Q: The target is a copper-binding protein from Caulobacteraceae: MEGIGVVRAIDPAAGRITISYEPIEHLNWPSGTMPFRVGKTALLEGMTVGTKVRFRLESQEITDLKPF

The starting antibody Fv, numbered sequentially along each chain, is: VH: QVQLQQSGGGSVKPGGSLKLSCSASGFTINNGEMSWVRQTPEKRLEWVASMSLEDMTQYPDTVKGRFTISRDTVKNIVYLQMSSLRSEDTAMYYCVRYGIYNRYWGQGTTVTVSS VL: DVLLTQTPLSLPVSLGEQASISCRSSQSLGDDPSFTLLEWYLQKPGQSPKLLIYKVSNRASGVPDRFSGSGSGTDFTLKISRVEAEDLGIYYCFQLTQLPPTFGGGTKLEIK

Folding the sequences together gives this model.
């Protein structure tokens, strides 16, 4: 599934990124904040708190993460 | 109609365990965020567990390792397994369903932990 | 953790008066309302909390338009333009912008 949010915290050692995300309309899923795991730590490179991002979530991990 | 019916509360001594149940109707629990929020005798509200996207769970440090949120998708029930209970866990426990435009709360279940 | 401080703790009003409740956060909850997950709840006597406002200023389904929310950063306000008897109870602000999610301490709205 794909989502849009704002980065709230980054923990590279734990491989986690906390994102406040918009509703995911096709899943009828509300806004929330989650400390997502990343599939690859390289996805966190250059990422900063306050960045607006588009992300893809698969099997409880972020598999794609892009600023926009 | 979204409805949440709770059960499983009671009195227990410190160190004991309880399992709270939250039966859902009007929606499927595997399609939405579910959480548990407790209200102390002083009327303070505290978040204590959530099950969110792809069944990812979260807990505050105050209950981590002692409380477990889980679900039974066949029976459409969300559970809160509580262990190693302490007097400060005494509260009214609510299950909560998060929708986009509203929140749905169960009726509450009282848990009392005392000697 | 984000501490939400509500003022006043108790707010006596006459029916038909305006009421205003403040919620101040110990950390900024951001300037973009699309990502500021600040909510207001009312708990009437003997009932579960009910959502009034989400994302600072959006009324939940079925909430009368006499309720309005506003604010940004660290300062948020709930206003009730004309208090009715059904509005009495304890009001809580709640934030999910930062983890862990936290509630304010409550404001009791009661008849003078």
């Amino acid at each position: 599934m794909e989502g849009i949010g704002v980065v709230r915290a980054i923990d590279p050692a734990a491989g986690r990124i906390t994102i406040s995300y918009e509703p995911i309309e096709h899943l009828n899923w509300p806004s929330g904040t989650m400390p997502f795991r990343v599939g690859k730590t390289a996805l966190l490179e250059g990422m900063t708190v306050g960045t607006k991002v588009r992300f893809r979530l698969e099997s409880q991990e972020i598999t794609d993460l892009k600023p926009f | 109609q979204v409805q949440l019916q709770q059960s499983g509360g009671g009195s227990v001594k410190p160190g004991g365990s309880l399992k709270l149940s939250c039966s859902a109707s009007g929606f499927t629990i595997n399609n939405g965020e579910m959480s548990w929020v407790r209200q102390t005798p002083e009327k303070r509200l505290e978040w204590v567990a959530s099950m969110s996207l792809e069944d990812m769970t979260q807990y505050p440090d105050t209950v981590k390792g002692r409380f477990t949120i889980s679900r039974d998708t066949v029976k459409n029930i969300v559970y809160l397994q509580m262990s190693s209970l302490r007097s400060e866990d005494t509260a009214m426990y609510y299950c909560v369903r998060y929708g986009i435009y509203n929140r749905y709360w169960g009726q509450g279940t009282t848990v009392t932990v005392s000697s | 953790d984000v501490l939400l401080t509500q003022t006043p703790l108790s707010l006596p009003v006459s029916l038909g008066e305006q009421a205003s409740i403040s919620c101040r956060s110990s950390q900024s909850l951001g300037d973009d309302p699309s990502f500021t997950l600040l909510e207001w709840y009312l708990q009437k006597p003997g009932q579960s909390p009910k959502l009034l406002i989400y994302k600072v200023s959006n009324r939940a389904s079925g909430v009368p338009d006499r309720f309005s929310g506003s604010g940004s950063g660290t300062d948020f306000t709930l206003k009730i333009s004309r208090v009715e008897a059904e509005d009495l109870g304890i009001y809580y602000c709640f934030q999910l912008t930062q983890l862990p999610p936290t509630f304010g301490g409550g404001t009791k709205l009661e008849i003078k």

All interfaces here are computer models, and their effects on binding are predicted rather than measured.

In the first trial, is VH L53→F with VL T97→G an upgrade over the starting design?

A: No, it's a large predicted downgrade. VH L53 in CDR-H2 nestles among target M1, Y21, I24, W29, F36 and L57. VL T97 in CDR-L3 rests against target R8 and makes a backbone hydrogen bond to target S20. The variant has no reliable pose. Phenylalanine may crowd the hydrophobic patch, or glycine may loosen its loop.

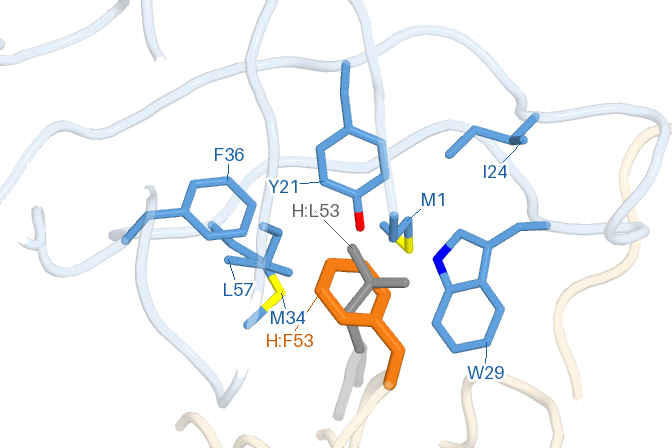
VH L53→F near target Y21, W29 and F36, with the old side chain gray, the new one orange and target residues blue. In every panel, a dashed line is a polar contact in that particular model; the discussion ignores those that don't recur across predictions.

Q: How does predicted affinity change with VH Y98→L?

A: It falls sharply. This CDR-H3 tyrosine only grazes target P30, yet with leucine the binder cannot be placed confidently. So little contact doesn't explain the loss; perhaps the ring supports the loop.

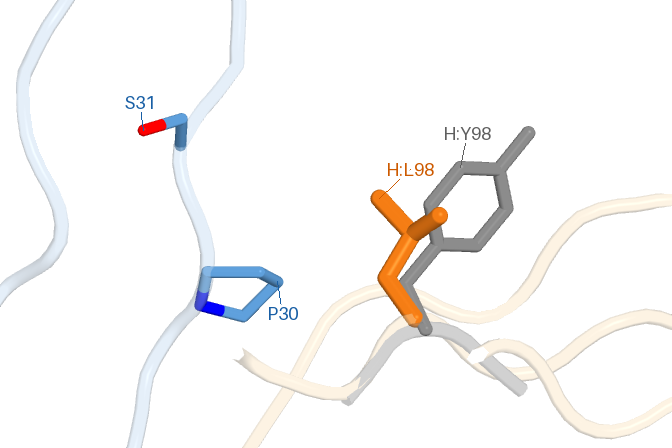
VH Y98→L laid onto the earlier pose, beside target P30 and S31.

Q: With VH G99→E and VL F35→L, would the binder hold on more firmly?

A: Yes, more firmly by prediction, and this becomes the incumbent, the best design so far. VH position 99 skims target P30 either way. In CDR-L1, VL L35 keeps the contacts with target G5, V6 and E22 and the backbone hydrogen bond to R8, while exchanging target K52 for Y21. VH L53 loses target M1. The smaller leucine may fit better, but neither replacement is tested alone.

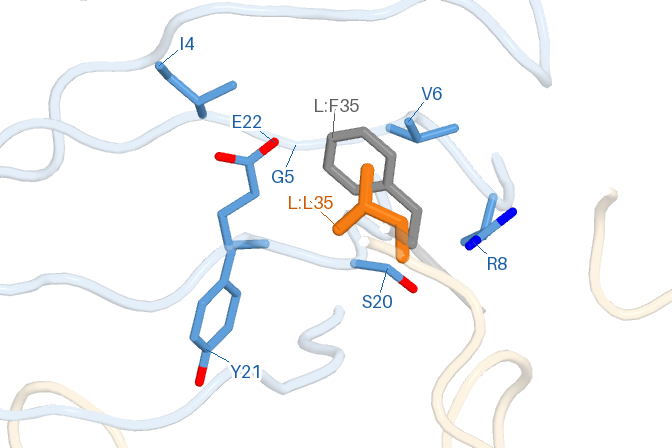
VL F35→L among target G5, V6, R8, Y21 and E22.

Q: Is VH E99→W an upgrade over that incumbent?

A: No, predicted binding is much weaker. Glutamate brushes target P30, while tryptophan lies against target N28. The new contact doesn't account for the drop, though the bulky ring might strain CDR-H3.

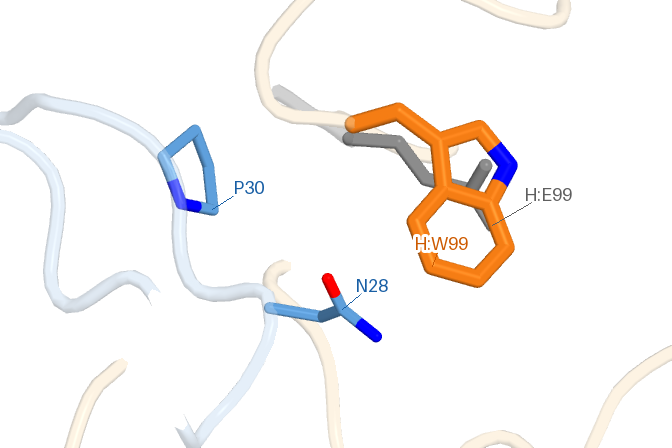
VH E99→W beside target N28 and P30.

Q: Describe the change in predicted affinity from VL L96→Y with VL T97→E.

A: It drops steeply. In the incumbent, these CDR-L3 residues form backbone hydrogen bonds to target T33 and S20 respectively, and the threonine touches target R8. No dependable pose emerges for the variant. Either side chain could be disturbing the loop shape those bonds require.

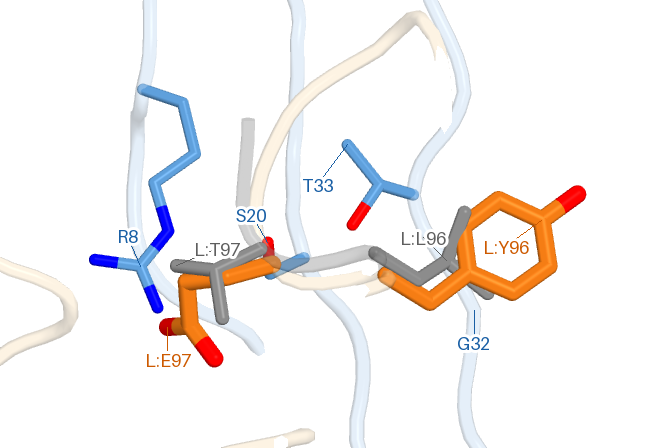
VL L96→Y and T97→E laid onto the earlier pose, near target R8, S20, G32 and T33.

Q: Would VH I100→V with VL S34→D give a firmer hold?

A: No, the modelled hold is less firm. Valine keeps isoleucine's contacts with target P23, N28 and W29, adding E25 and a backbone hydrogen bond to N28. VH Y101 also gains a hydrogen bond to target E25. VL D34 loses serine's faint contact with target E22. Repulsion between those two acids might outweigh the gains, but the paired replacements leave that unresolved.

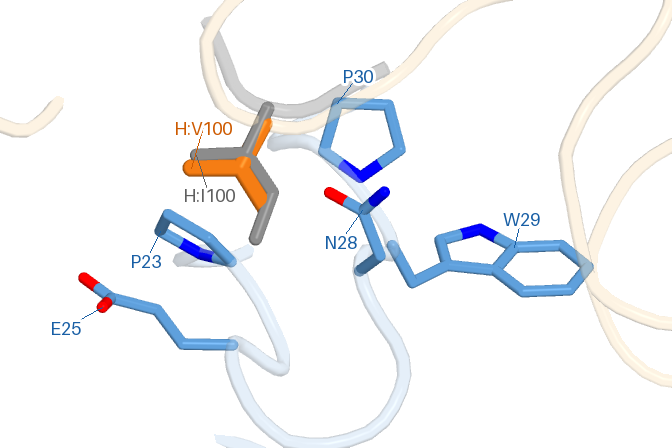
VH I100→V with target P23, E25, N28, W29 and P30.

Q: Does VH I29→D with VH S52→L improve on the incumbent?

A: No, it's a major downgrade in computed binding, with no trustworthy pose. VH I29 in CDR-H1 has no consistent target contact, while VH S52 hydrogen-bonds to target Y21. Leucine lacks serine's hydroxyl, and aspartate could separately unsettle CDR-H1.

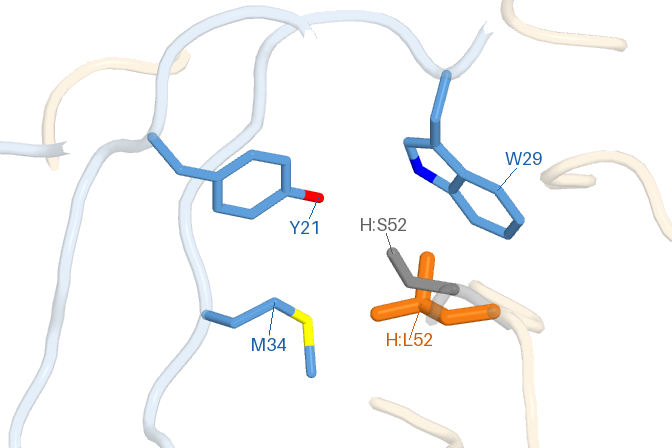
VH S52→L laid onto the earlier pose, near target Y21, W29 and M34.

Q: What happens to predicted affinity with VH Q58→E?

A: It falls a long way, and the binder's placement becomes uncertain. This CDR-H2 glutamine hydrogen-bonds to the backbone of target T33 and lies against target M34 and P35. Glutamate has nearly the same shape but is charged and cannot donate a hydrogen bond, which suggests the neutral amide matters.

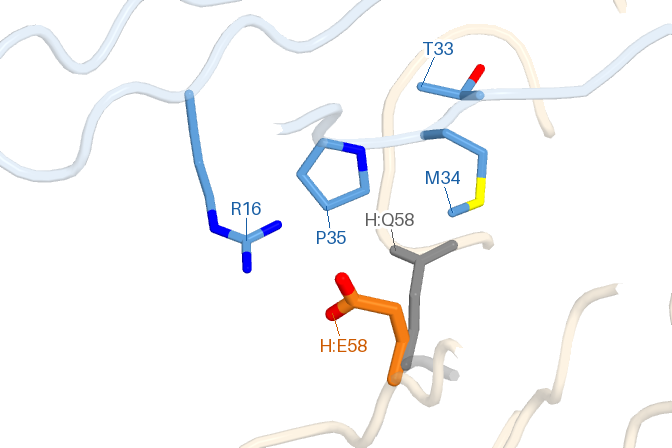
VH Q58→E laid onto the earlier pose, near target T33, M34 and P35.

Q: Would the binder grip more firmly with VH N30→S and VL Q98→L?

A: Yes, the predicted grip is firmer, and both replacements carry forward. VH S30 just reaches target W29, where asparagine has no stable contact. VL L98 settles against target R8, which glutamine only brushes, while VL L35 loses target E22. Leucine may suit the hydrocarbon stretch of the arginine, although the credit cannot be divided.

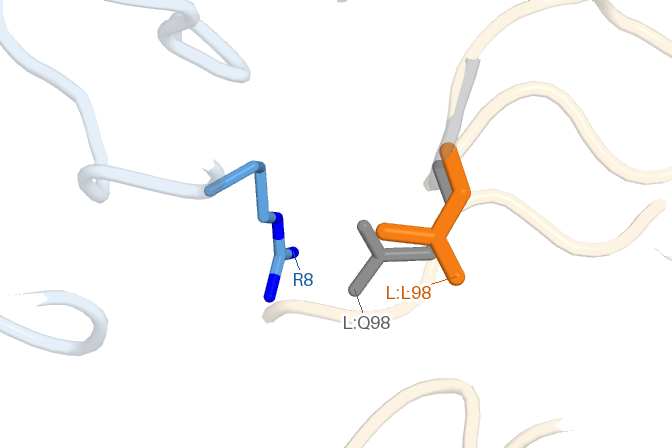
VL Q98→L beside target R8.

Q: Is VH L53→N with VH E54→Y an upgrade?

A: No, it's a severe predicted downgrade, without a convincing pose. The leucine sits among target Y21, W29, F36 and L57, and the glutamate hydrogen-bonds to the backbone of target S59 and Q60. Polar asparagine probably suits that greasy patch poorly, and tyrosine may not reproduce glutamate's bonds.

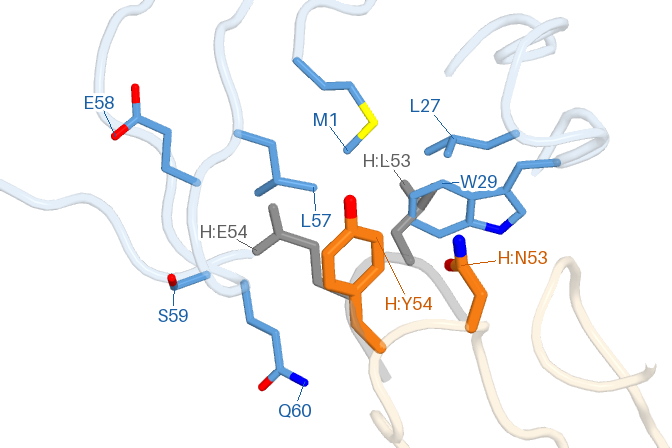
VH L53→N and E54→Y near target W29, L57, S59 and Q60.

Q: Describe the effect of VL L96→F on predicted affinity.

A: It rises, making this the incumbent. Phenylalanine retains the backbone hydrogen bond to target T33 and adds contact with target G32. Glycine leaves its backbone exposed, plausibly giving the ring a flat resting place. Elsewhere, VH L53 gains target I24, while VH E33, E99 and I100 lose contacts with target W29, N28 and E25 respectively. Since a ring fits here, the earlier loss with tyrosine may reflect its hydroxyl or the accompanying VL T97→E.

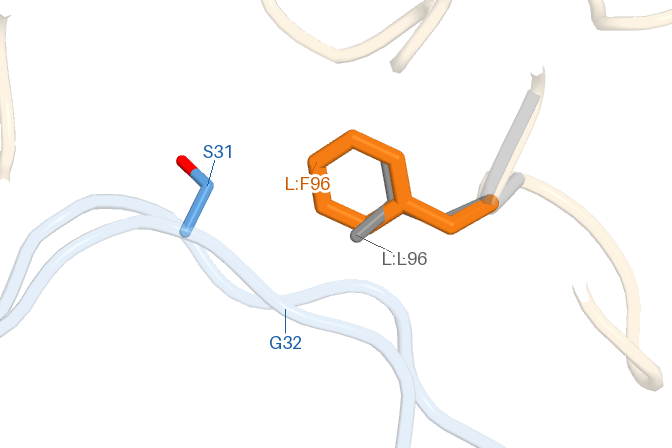
VL L96→F beside target S31 and G32.

Q: With VL L35→H and VL T97→H, would the target be held more firmly?

A: No, far less firmly in the prediction. VL H35 hydrogen-bonds to target E22 but gives up target V6 and the backbone bond to R8. VL H97 gains a hydrogen bond to target R8 and keeps the backbone bond to target T33, but loses the one to S20. The new bonds may be poor substitutes for those lost.

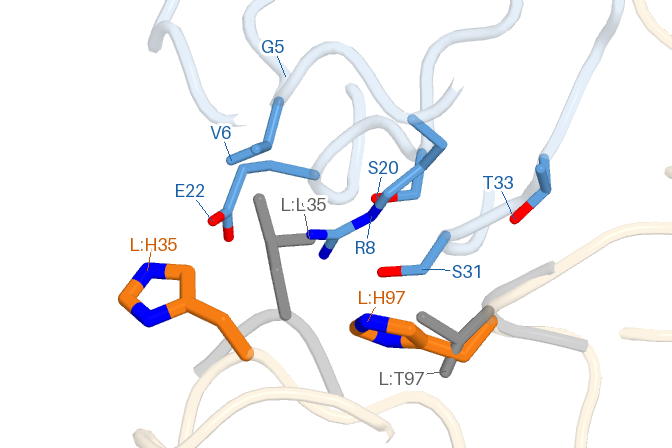
VL L35→H and T97→H among target V6, R8, S20, E22 and T33.

Q: Is VH S52→L with VL L35→F a step up?

A: No, it's a big step down in predicted binding. VH L52 trades the hydrogen bond to target Y21 for contact with target M34, which VH Q58 loses. The restored VL F35 adds target G5, E22 and K52, while VL D32 gains a salt bridge to target K52 and VL K55 a hydrogen bond to target S31. Both trials containing VH S52→L fare very poorly, casting suspicion on it without isolating it.

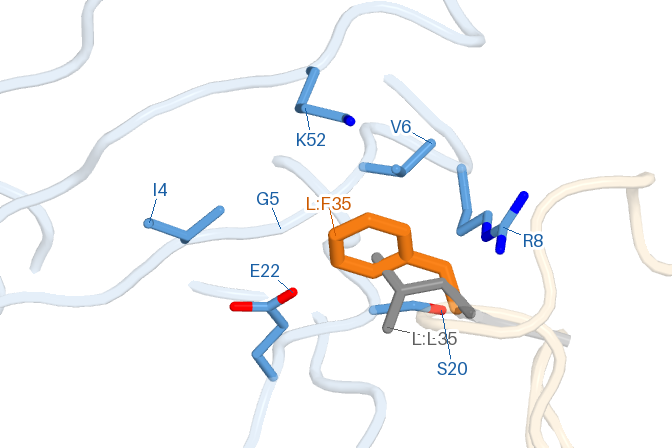
VL L35→F near target G5, V6, E22 and K52.

Q: How does predicted affinity respond to VL T97→D?

A: It plunges. Threonine lies against target R8 and makes backbone hydrogen bonds to target S20 and T33; with aspartate, no credible pose appears. An acid might seem a natural partner for arginine, but this spot seems to need threonine's neutral, branched shape.

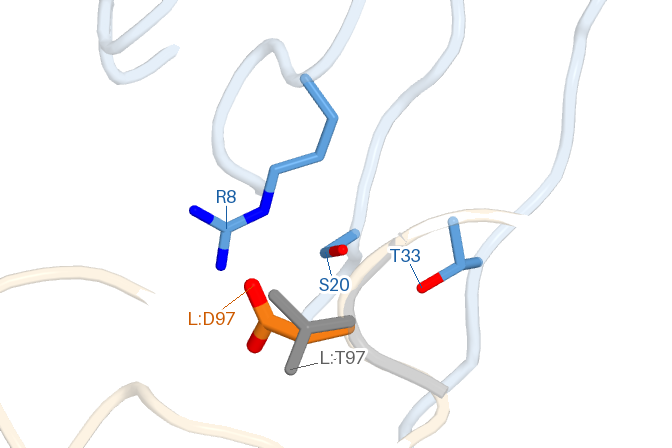
VL T97→D laid onto the earlier pose, near target R8, S20 and T33.

Q: Would VH G32→E make the hold firmer?

A: No, the predicted hold is less firm. Either residue at this CDR-H1 position only skims target W29, and neighboring VH E33 gains contacts with target W29 and P30, including a hydrogen bond to the former. The contacts don't explain the decline; the loop may depend on glycine's flexibility.

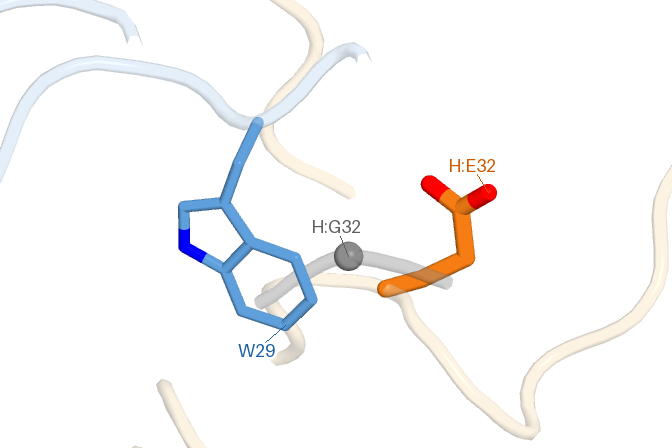
VH G32→E beside target W29.

Q: Is VH E54→F with VL L35→F an upgrade over the incumbent?

A: No, it's a predicted downgrade. VH F54 touches target M1, L57 and S59 and keeps its own backbone bond to Q60, but loses glutamate's bonds to the backbone of target S59 and Q60. VH S52 exchanges its bond to target Y21 for contact with M34, and VH M56 loses target L57. VL F35, D32 and K55 make the same gains as when phenylalanine is restored earlier. The lost CDR-H2 hydrogen bonds may outweigh these, though either replacement could be responsible.

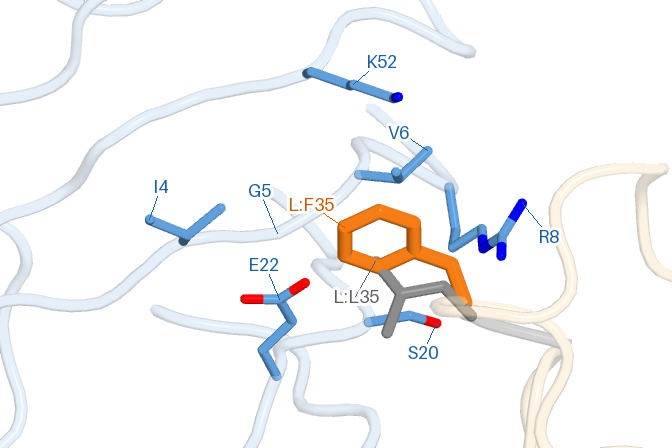
VL L35→F among target G5, V6, R8, E22 and K52.

Q: Which design comes out best overall?

A: The one combining VH N30→S and G99→E with VL F35→L, L96→F and Q98→L. It has a confidently modelled interface and is predicted to bind far better than the start.

Its sequence is: VH: QVQLQQSGGGSVKPGGSLKLSCSASGFTISNGEMSWVRQTPEKRLEWVASMSLEDMTQYPDTVKGRFTISRDTVKNIVYLQMSSLRSEDTAMYYCVRYEIYNRYWGQGTTVTVSS VL: DVLLTQTPLSLPVSLGEQASISCRSSQSLGDDPSLTLLEWYLQKPGQSPKLLIYKVSNRASGVPDRFSGSGSGTDFTLKISRVEAEDLGIYYCFQFTLLPPTFGGGTKLEIK

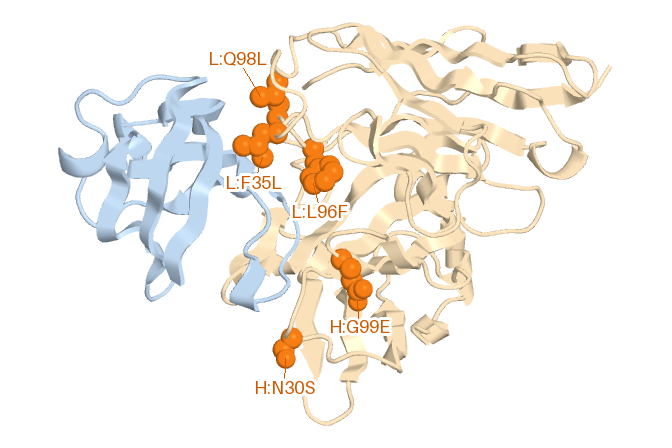
The final complex, with the target pale blue, the binder pale orange and side chains that differ from the start as orange spheres.

Q: What does this target want from a binder?

A: The predictions favor an interface carried largely by CDR-H2 and CDR-L3. In VH, that means a medium-sized aliphatic L53 in the patch formed by target Y21, I24, W29, F36 and L57, with hydrophobic VH M56 and I100 nearby. Around them sit polar side chains: VH S52 bonding to target Y21, VH E54 to the backbone of target S59 and Q60, and neutral VH Q58 to the backbone of target T33.

In VL, they favor F96 over target G32, the only gain traced to a single replacement, and T97 with its backbone bonds to target S20 and T33. Leucines at VL 35, 98 and 99 cover target V6, R8 and P35 respectively.

They disfavor acids at VH 32, VH 58 and VL 97, tryptophan at VH 99 and leucine in place of VH Y98. Every variant altering VH S52, VH L53 or VL T97 fares far worse, though mostly alongside a second replacement. Added contacts alone don't ensure better predicted binding, and residues that hardly reach the target can still matter.